# Nanobody variants against a DUF538 domain-containing protein

The target was a DUF538 domain-containing protein.

Target sequence: MAEREAEGAVVRKGQEGLKLAISLYEEFGLPLGLLPLEDVIEVGFVRSNGYMWILQEKKVVHKFKMIGKLVSYDTEITCYIENKRIKKLKGVKARELFIWTPCGEIFVDDPASGKTRFKAIGGLTVAFPAEAFALGQ

Starting nanobody, numbered sequentially along the chain: QWQLVESGGGLVQAGGSLRLSCTASGFTFDDYIFGWYRQTAGNEREWVAFIILDIATFYADSVKGRFTISRDNAKNTVYLQMNSLKPEDTAVYYCATVRGLNFNNLSWGQGTPVTVSS

This is the structural model for those sequences.
Amino acid sequence: MAEREAEGAVVRKGQEGLKLAISLYEEFGLPLGLLPLEDVIEVGFVRSNGYMWILQEKKVVHKFKMIGKLVSYDTEITCYIENKRIKKLKGVKARELFIWTPCGEIFVDDPASGKTRFKAIGGLTVAFPAEAFALGQ
Amino acid sequence: QWQLVESGGGLVQAGGSLRLSCTASGFTFDDYIFGWYRQTAGNEREWVAFIILDIATFYADSVKGRFTISRDNAKNTVYLQMNSLKPEDTAVYYCATVRGLNFNNLSWGQGTPVTVSS
């Protein structure tokens, strides 16, 4: 909440919010398929520290077909973004067997590796092929 | 009732061109992302191109430089211009749409077959 009111925050609503999120992911080298947003209410970004928030109308559950994983996206998602990295992520959980584990960090590896890595809050880092998170997956 | 209707498919010689059209009705066209997918027998549908609102287009590596996706919001129509066609482009082409970026919830057209003869 306080971060959203920080000096220099950019806030966009609805369709313009979706456009902002897309432009930020492209700028920071993040695959567009990482956040399968639906009915976006608001997207905000604070360039000075990389704080980003996304409000959407309802929870989204998305299956990444290439890796067979279900990931849930809450109505409110917050994080800090930087080049090829999403830190202190909140509102995103991955399903492992029958348990939903919160994701705390996502980062794109060296281009040579071709991997995108997920780090669970308090848990392991798991690597997947980067193309699994490309748009349209 | 909403629907997506593709047209423009057919038989064409290698090196030739086709323009596919996808006309949408029954929903707010401007809020949706549109794409083209294609499918050969026994395989999953693969994406070909996306047009994200009015800001960006994306292409599969196999079609870059040969295919162009565009949209005409006034006509509720998305196009796929396919140039320099190869036999490998033979497939049923599907128009698809979704709100936002959740591609698990795509809505599909019926498909239009394209055959590229050598």

All structures were computed models, and all binding outcomes were predictions rather than measurements.

## N102G

The first step made the swap N102G in the binder's CDR3. Asn102 had rested against target Pro36, Glu38 and Val60, hydrogen-bonded to Glu38 and His62, and paired its backbone with that of Leu37.

With this swap, predicted binding went down sharply. No reliable pose emerged, which suggested that the loop needed a side chain here, for contact or to limit its flexibility. The starting design remained the template, the best variant so far and the basis for the next step.

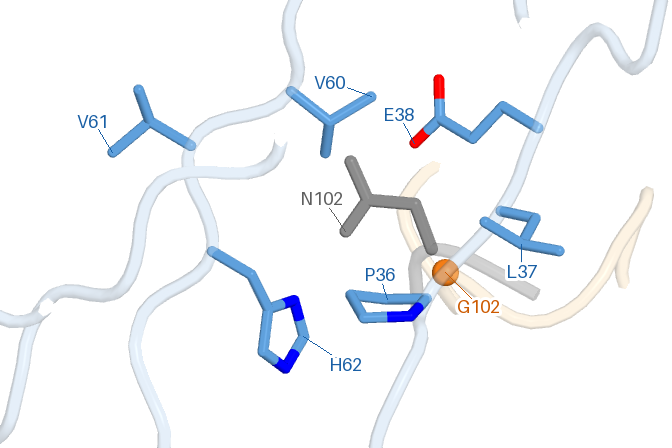
N102G beside target Pro36, Leu37, Glu38, Val60 and His62, with the old side chain in gray, the new residue in orange and target residues in blue. These views use one predicted model apiece and draw its polar contacts as dashes; the text counts only contacts that most of the models share.

## L53F

L53F changed a CDR2 leucine that lay against Gln15 and Lys19 on a target helix.

When evaluated, the swap helped predicted binding. Phe53 contacted target Leu18, Lys19 and Ile22, and the ring's reach onto this more hydrophobic patch probably outweighed the loss of a salt bridge between binder Asp54 and target Lys19. The variant became the template.

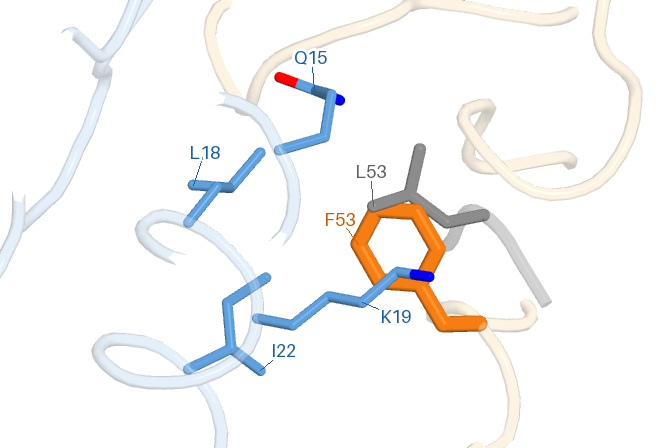
L53F with target Gln15, Leu18, Lys19 and Ile22.

## F53W

F53W enlarged the binder ring that covered target Leu18, Lys19 and Ile22.

The swap was likely a setback for binding. Trp53 kept Leu18 and Lys19 but traded Ile22 for Gln15, and the return of the binder's Asp54 salt bridge did not compensate. The bulkier indole apparently fitted the hydrophobic patch less well, and Phe53 stayed.

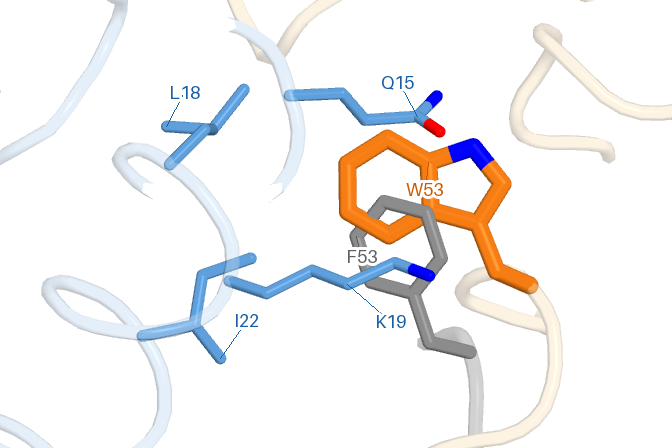
F53W with target Gln15, Leu18, Lys19 and Ile22.

## D31E

D31E lengthened an acidic CDR1 residue that sat against target Gln15 and formed a backbone hydrogen bond with it.

Once it was introduced, the prediction showed looser binding. Glu31 only grazed Gln15, binder Arg99 lost its backbone hydrogen bond to that residue, and binder Phe53 came off target Ile22. The extra methylene may have disturbed the fit along the helix. Asp31 was kept.

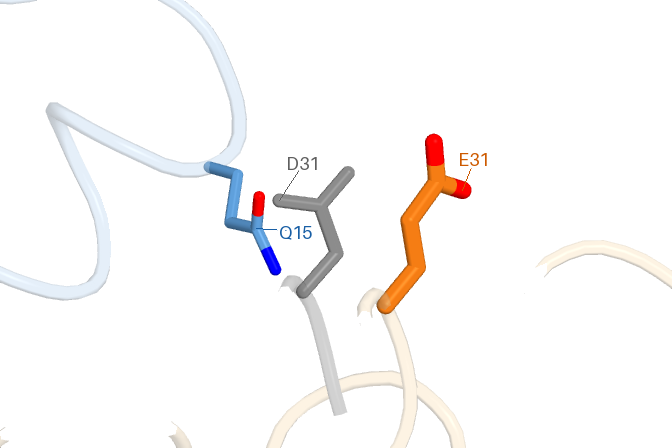
D31E beside target Gln15.

## N104G

N104G removed a CDR3 side chain that, in this template, only brushed target Lys65.

The swap amounted to a downgrade in predicted binding. Gly104 made marginal contact with target His62, and packing was lost between binder Asp31 and target Gln15 and between binder Phe53 and target Ile22. Although polar contacts appeared elsewhere, glycine may have loosened the loop. The template was unchanged.

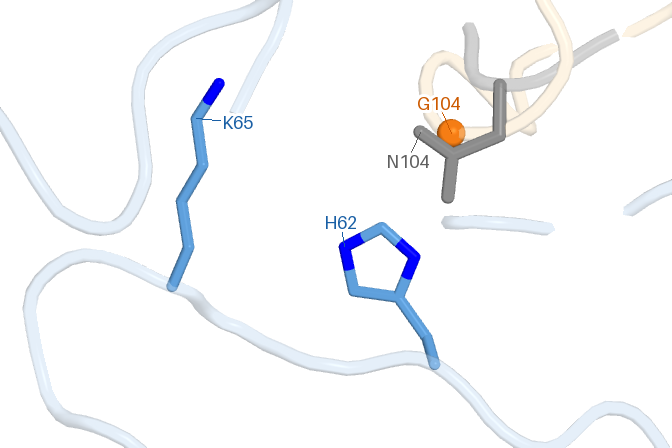
N104G with target His62 and Lys65.

## D30E and N102H

This step combined D30E in CDR1 with N102H in CDR3. Asp30 had scarcely reached target Lys19, while Asn102 lay against target Glu38 and hydrogen-bonded to it.

Introducing the pair gave a decline in predicted binding. Glu30 had no lasting contact. His102 met target Pro36, Val60 and His62, hydrogen-bonded to Glu38 and His62, and paired with the Leu37 backbone, while binder Leu101 lost target Pro36. The richer contacts at 102 did not explain the decline, and neither swap was tested alone. Both were dropped.

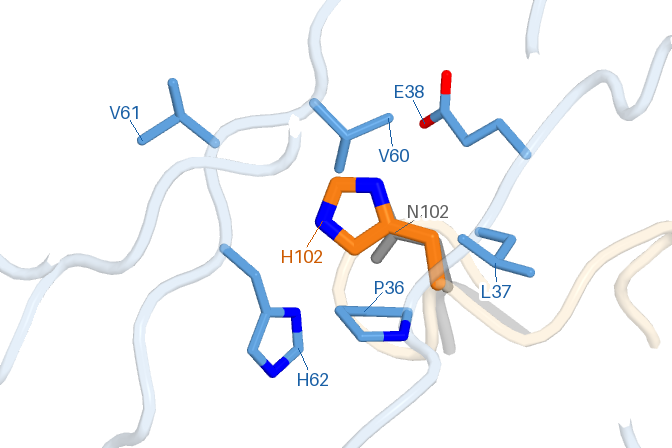
N102H with target Pro36, Leu37, Glu38, Val60 and His62.

## I52L and F58T

I52L and F58T were made together in CDR2. Ile52 had touched target Ile22 and Leu135, and Phe58 had touched target Leu32 and Leu135.

With both swaps in the binder, predicted binding went up. Leu52 kept the same partners, whereas Thr58 only skimmed Leu135. Leucine may have fitted better, or removing the ring may have eased crowding, but the contributions could not be separated. Both entered the template.

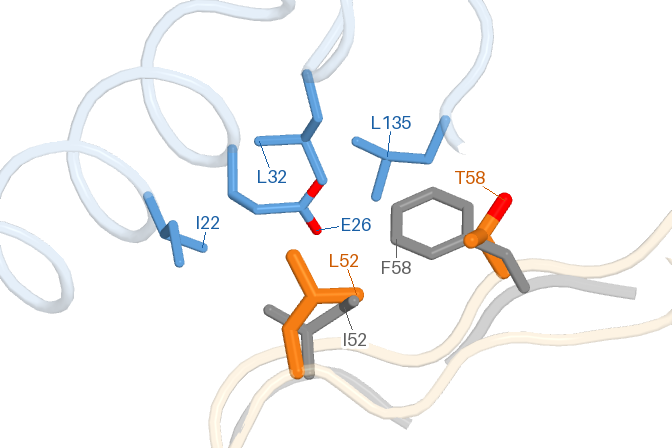
I52L and F58T with target Ile22, Glu26, Leu32 and Leu135.

## N102T

N102T replaced the CDR3 asparagine, which in this template contacted target Pro36 and Glu38 and hydrogen-bonded to Glu38, His62 and the Leu37 backbone.

On evaluation, the swap helped computed binding. Thr102 held on to Pro36 and Glu38, including the Glu38 hydrogen bond, but not the other bonds. Binder Leu101 gained target Leu135, and binder Asp30 gained a backbone hydrogen bond with target Lys19. A compact, beta-branched residue may have steadied the loop while still offering Glu38 a polar partner. Thr102 was carried forward.

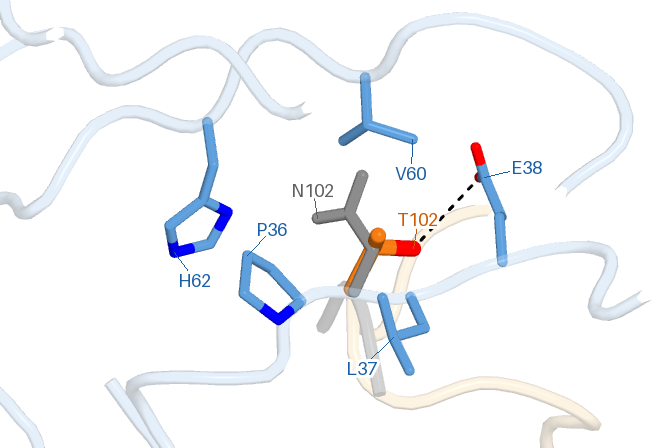
N102T with target Pro36, Leu37, Glu38, Val60 and His62.

## F53E

F53E put a carboxylate in place of the CDR2 ring that lay across target Leu18, Lys19 and Ile22.

The swap was likely a major setback, and the complex could not be modeled with confidence. Any attraction to Lys19 presumably failed to offset losing the ring and placing a charge beside Leu18 and Ile22. The template kept Phe53.

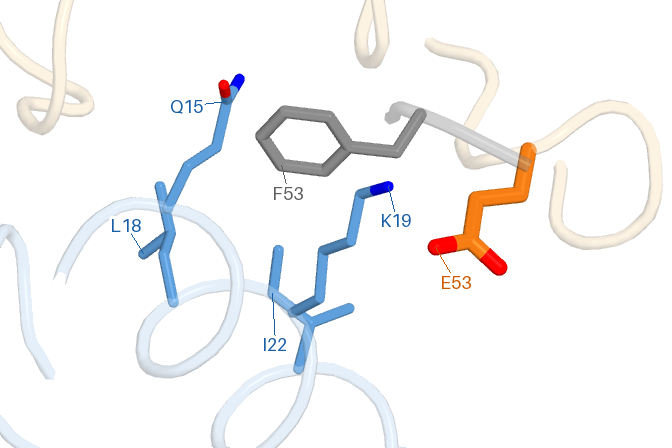
F53E with target Gln15, Leu18, Lys19 and Ile22.

## T58S

T58S took a methyl group from the CDR2 threonine, which now rested on target Leu135.

When it was introduced, the prediction showed roughly steady binding. Ser58 also contacted Leu135, although binder Leu101 no longer did. The methyl group seemed to matter little, and Thr58 remained.

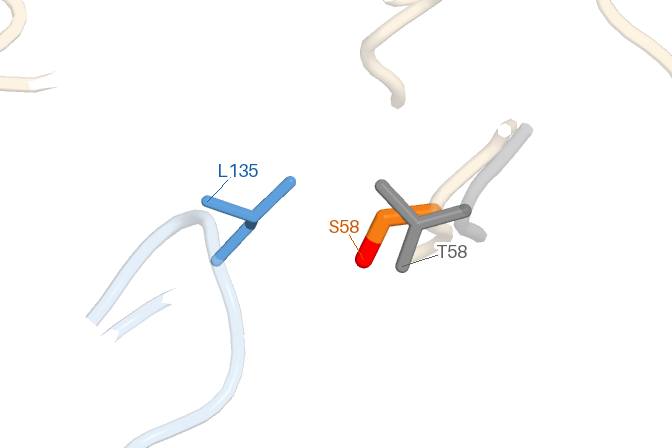
T58S beside target Leu135.

## F103L

F103L exchanged an aromatic CDR3 residue, in contact with target Leu135, for a smaller aliphatic one.

This counted as an upgrade to predicted binding. Leu103 still touched Leu135. Elsewhere, binder Trp47 reached target Gln137, binder Thr102 reached target Val60, and binder Thr58 switched from packing against Leu135 to hydrogen-bonding with its backbone. The smaller side chain probably let its neighbors settle around the target's C-terminal segment. Leu103 joined the template.

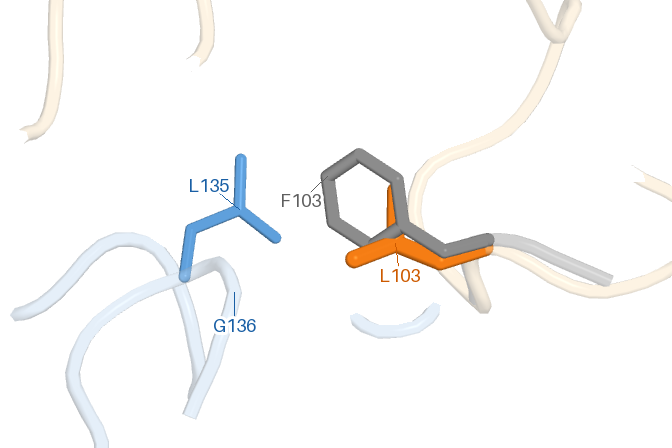
F103L with target Leu135 and Gly136.

## D30F

D30F placed a ring in CDR1, where Asp30 had formed a backbone hydrogen bond with target Lys19.

Introducing it produced no clear shift in predicted binding. Phe30 made only glancing contact with Lys19, suggesting a peripheral position with little surface for a ring to cover. Asp30 was retained.

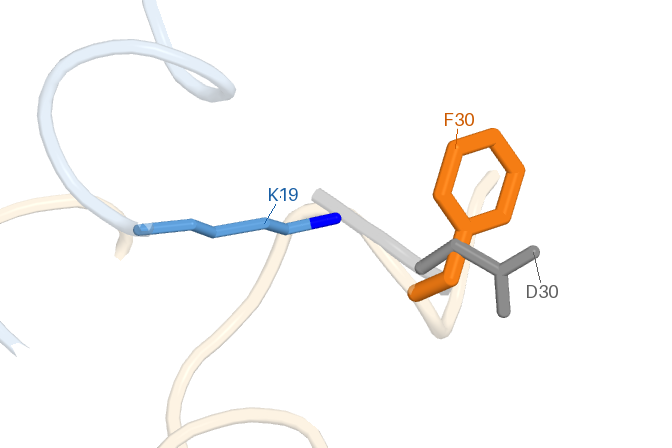
D30F beside target Lys19.

## T102G

T102G removed the CDR3 side chain that sat among target Pro36, Leu37, Glu38 and Val60 and hydrogen-bonded to Glu38.

With this swap, predicted binding fell steeply. The binder shifted on the target, leaving Gly102 in faint contact with target Leu18, Leu37 and Glu38, and binder Asp30, Thr58 and Arg99 lost their hydrogen bonds to the target. As with N102G, the result implied that a side chain here helped anchor the pose. Thr102 stayed.

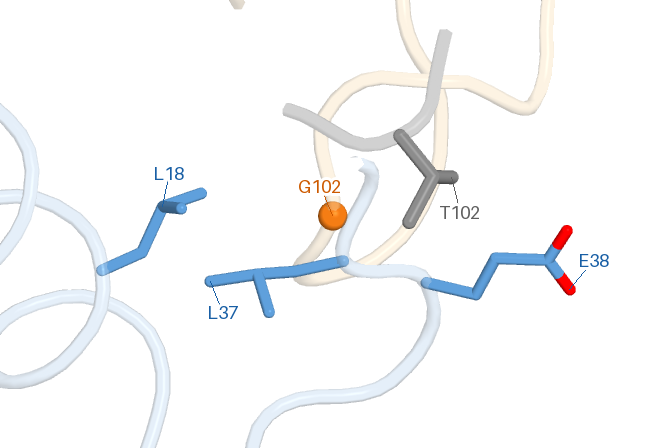
T102G with target Leu18, Leu37 and Glu38, the old binder laid onto the new pose.

## R99K

R99K exchanged one basic CDR3 residue for another. Arg99 had leaned on target Gln15 and formed a backbone hydrogen bond with it.

When evaluated, the swap neither clearly helped nor hurt predicted binding. Lys99 reproduced both interactions, so the guanidinium group appeared dispensable. The template kept Arg99.

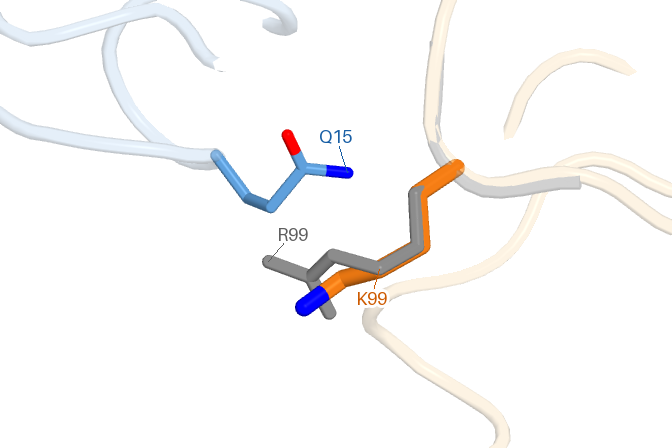
R99K beside target Gln15.

## L101W

L101W enlarged the CDR3 leucine that nestled among target Leu18, Ile22, Leu35 and Leu135 and paired its backbone with that of Leu37.

The swap was likely a severe setback. Trp101 kept the backbone pairing, contacted target Leu18, Ala21, Ile22, Tyr25, Leu32, Leu37 and Leu135, and hydrogen-bonded to the Leu32 backbone, while binder Thr102 lost target Val60. The wider contacts may have reflected an indole crowded into a pocket better sized for leucine. Leu101 was kept.

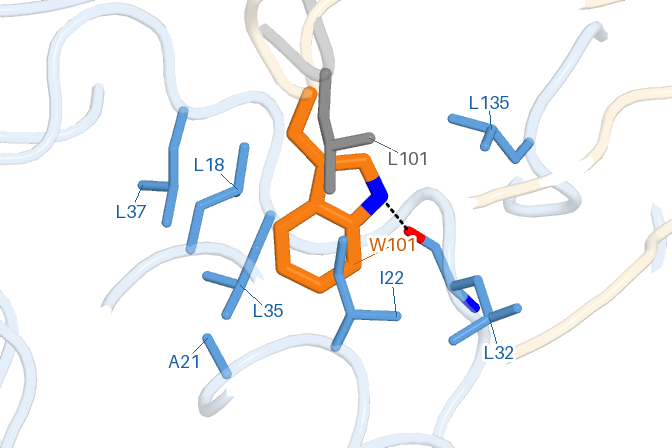
L101W with target Leu18, Ala21, Ile22, Leu32, Leu35, Leu37 and Leu135.

## T58Y

T58Y returned a ring to the CDR2 position where threonine hydrogen-bonded to the backbone of target Leu135.

Once it was introduced, the prediction showed much looser binding. Tyr58 lay against target Leu32 and Leu135 and hydrogen-bonded to Glu26, but the bond to the Leu135 backbone was gone. Binder Trp47 also lost target Leu135, and binder Ile55 lost target Ser23. Bulk here probably displaced neighbors, consistent with the tolerance of serine and the gain in the step that removed Phe58. Thr58 remained.

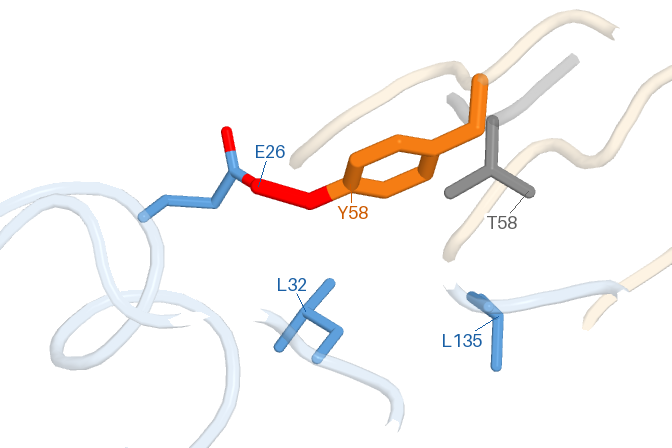
T58Y with target Glu26, Leu32 and Leu135.

## N104I

N104I put a hydrophobic residue at a CDR3 position that now had no persistent contact with the target.

The swap represented a downgrade in predicted binding. Ile104 likewise found no stable partner, while binder Phe50 lost target Gly136 and binder Thr58 lost its bond to target Leu135. Direct contacts at 104 did not explain the result, but together with N104G it suggested that asparagine supported the loop's shape. Asn104 was retained.

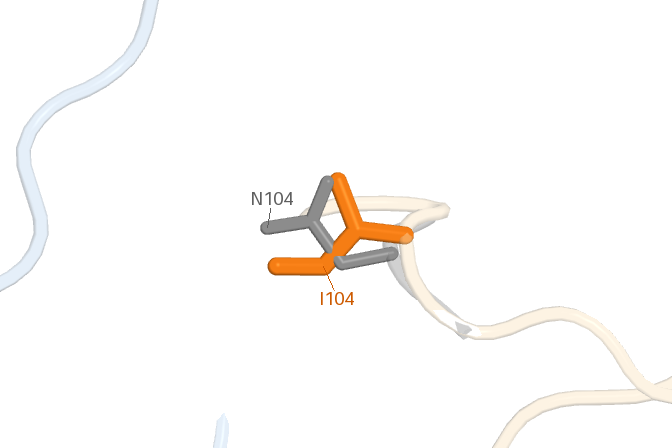
N104I, with no target residue near enough to be drawn.

## A56I

A56I enlarged a CDR2 alanine that rested against target Glu26.

Introducing it brought a large decline in predicted binding. Ile56 touched both Glu26 and Leu32 of the target, but binder Trp47 and Thr58 lost their interactions with target Leu135, and binder Asp30 lost its bond to target Lys19. The branched side chain may have wedged CDR2 out of position. Ala56 stayed.

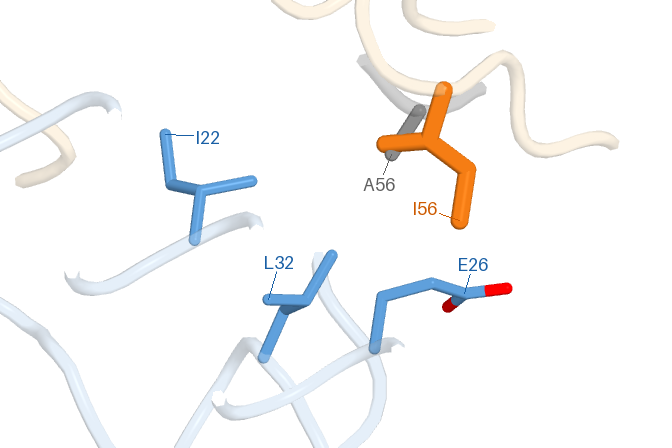
A56I with target Ile22, Glu26 and Leu32.

## I52L, L53F, F58T, N102T and F103L together

The best design overall was the template established by F103L, which also carried I52L, L53F, F58T and N102T. It was predicted to bind far better than the start, and its interface was modeled with confidence.

Final sequence: QWQLVESGGGLVQAGGSLRLSCTASGFTFDDYIFGWYRQTAGNEREWVAFILFDIATTYADSVKGRFTISRDNAKNTVYLQMNSLKPEDTAVYYCATVRGLTLNNLSWGQGTPVTVSS

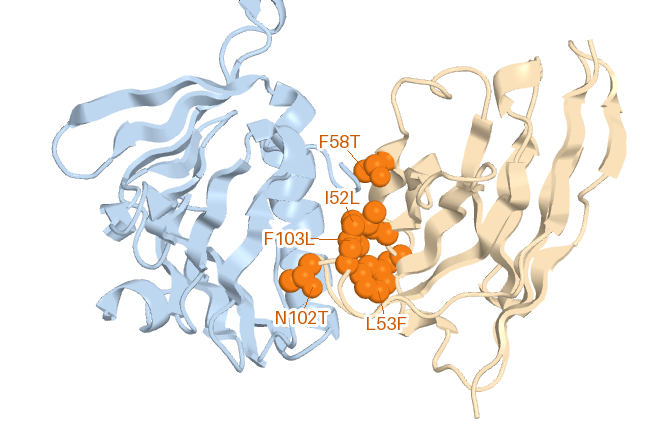
The whole final complex, with the target in pale blue, the binder in pale orange and the side chains that differ from the start as orange spheres.

The predictions favored a binder that covered the target's hydrophobic surface around Leu18, Ile22 and Leu135 with side chains of matched size. On the binder, that meant phenylalanine at 53 and leucine at 101 and 103, along with Leu52, whose separate effect was untested. Position 102 did best with threonine, compact and able to hydrogen-bond to target Glu38. Backbone hydrogen bonds with target Gln15, Lys19, Leu37 and Leu135 framed this core.

Around it, the predictions favored small binder residues: alanine at 56, threonine or serine at 58, aspartate at 31 and asparagine at 104. Phenylalanine at 30 and lysine at 99 were tolerated without benefit. The changes they most strongly disfavored were glycine at 102, a negative charge at 53, and extra bulk at 56, 58 or 101, even when the larger side chain touched more of the target.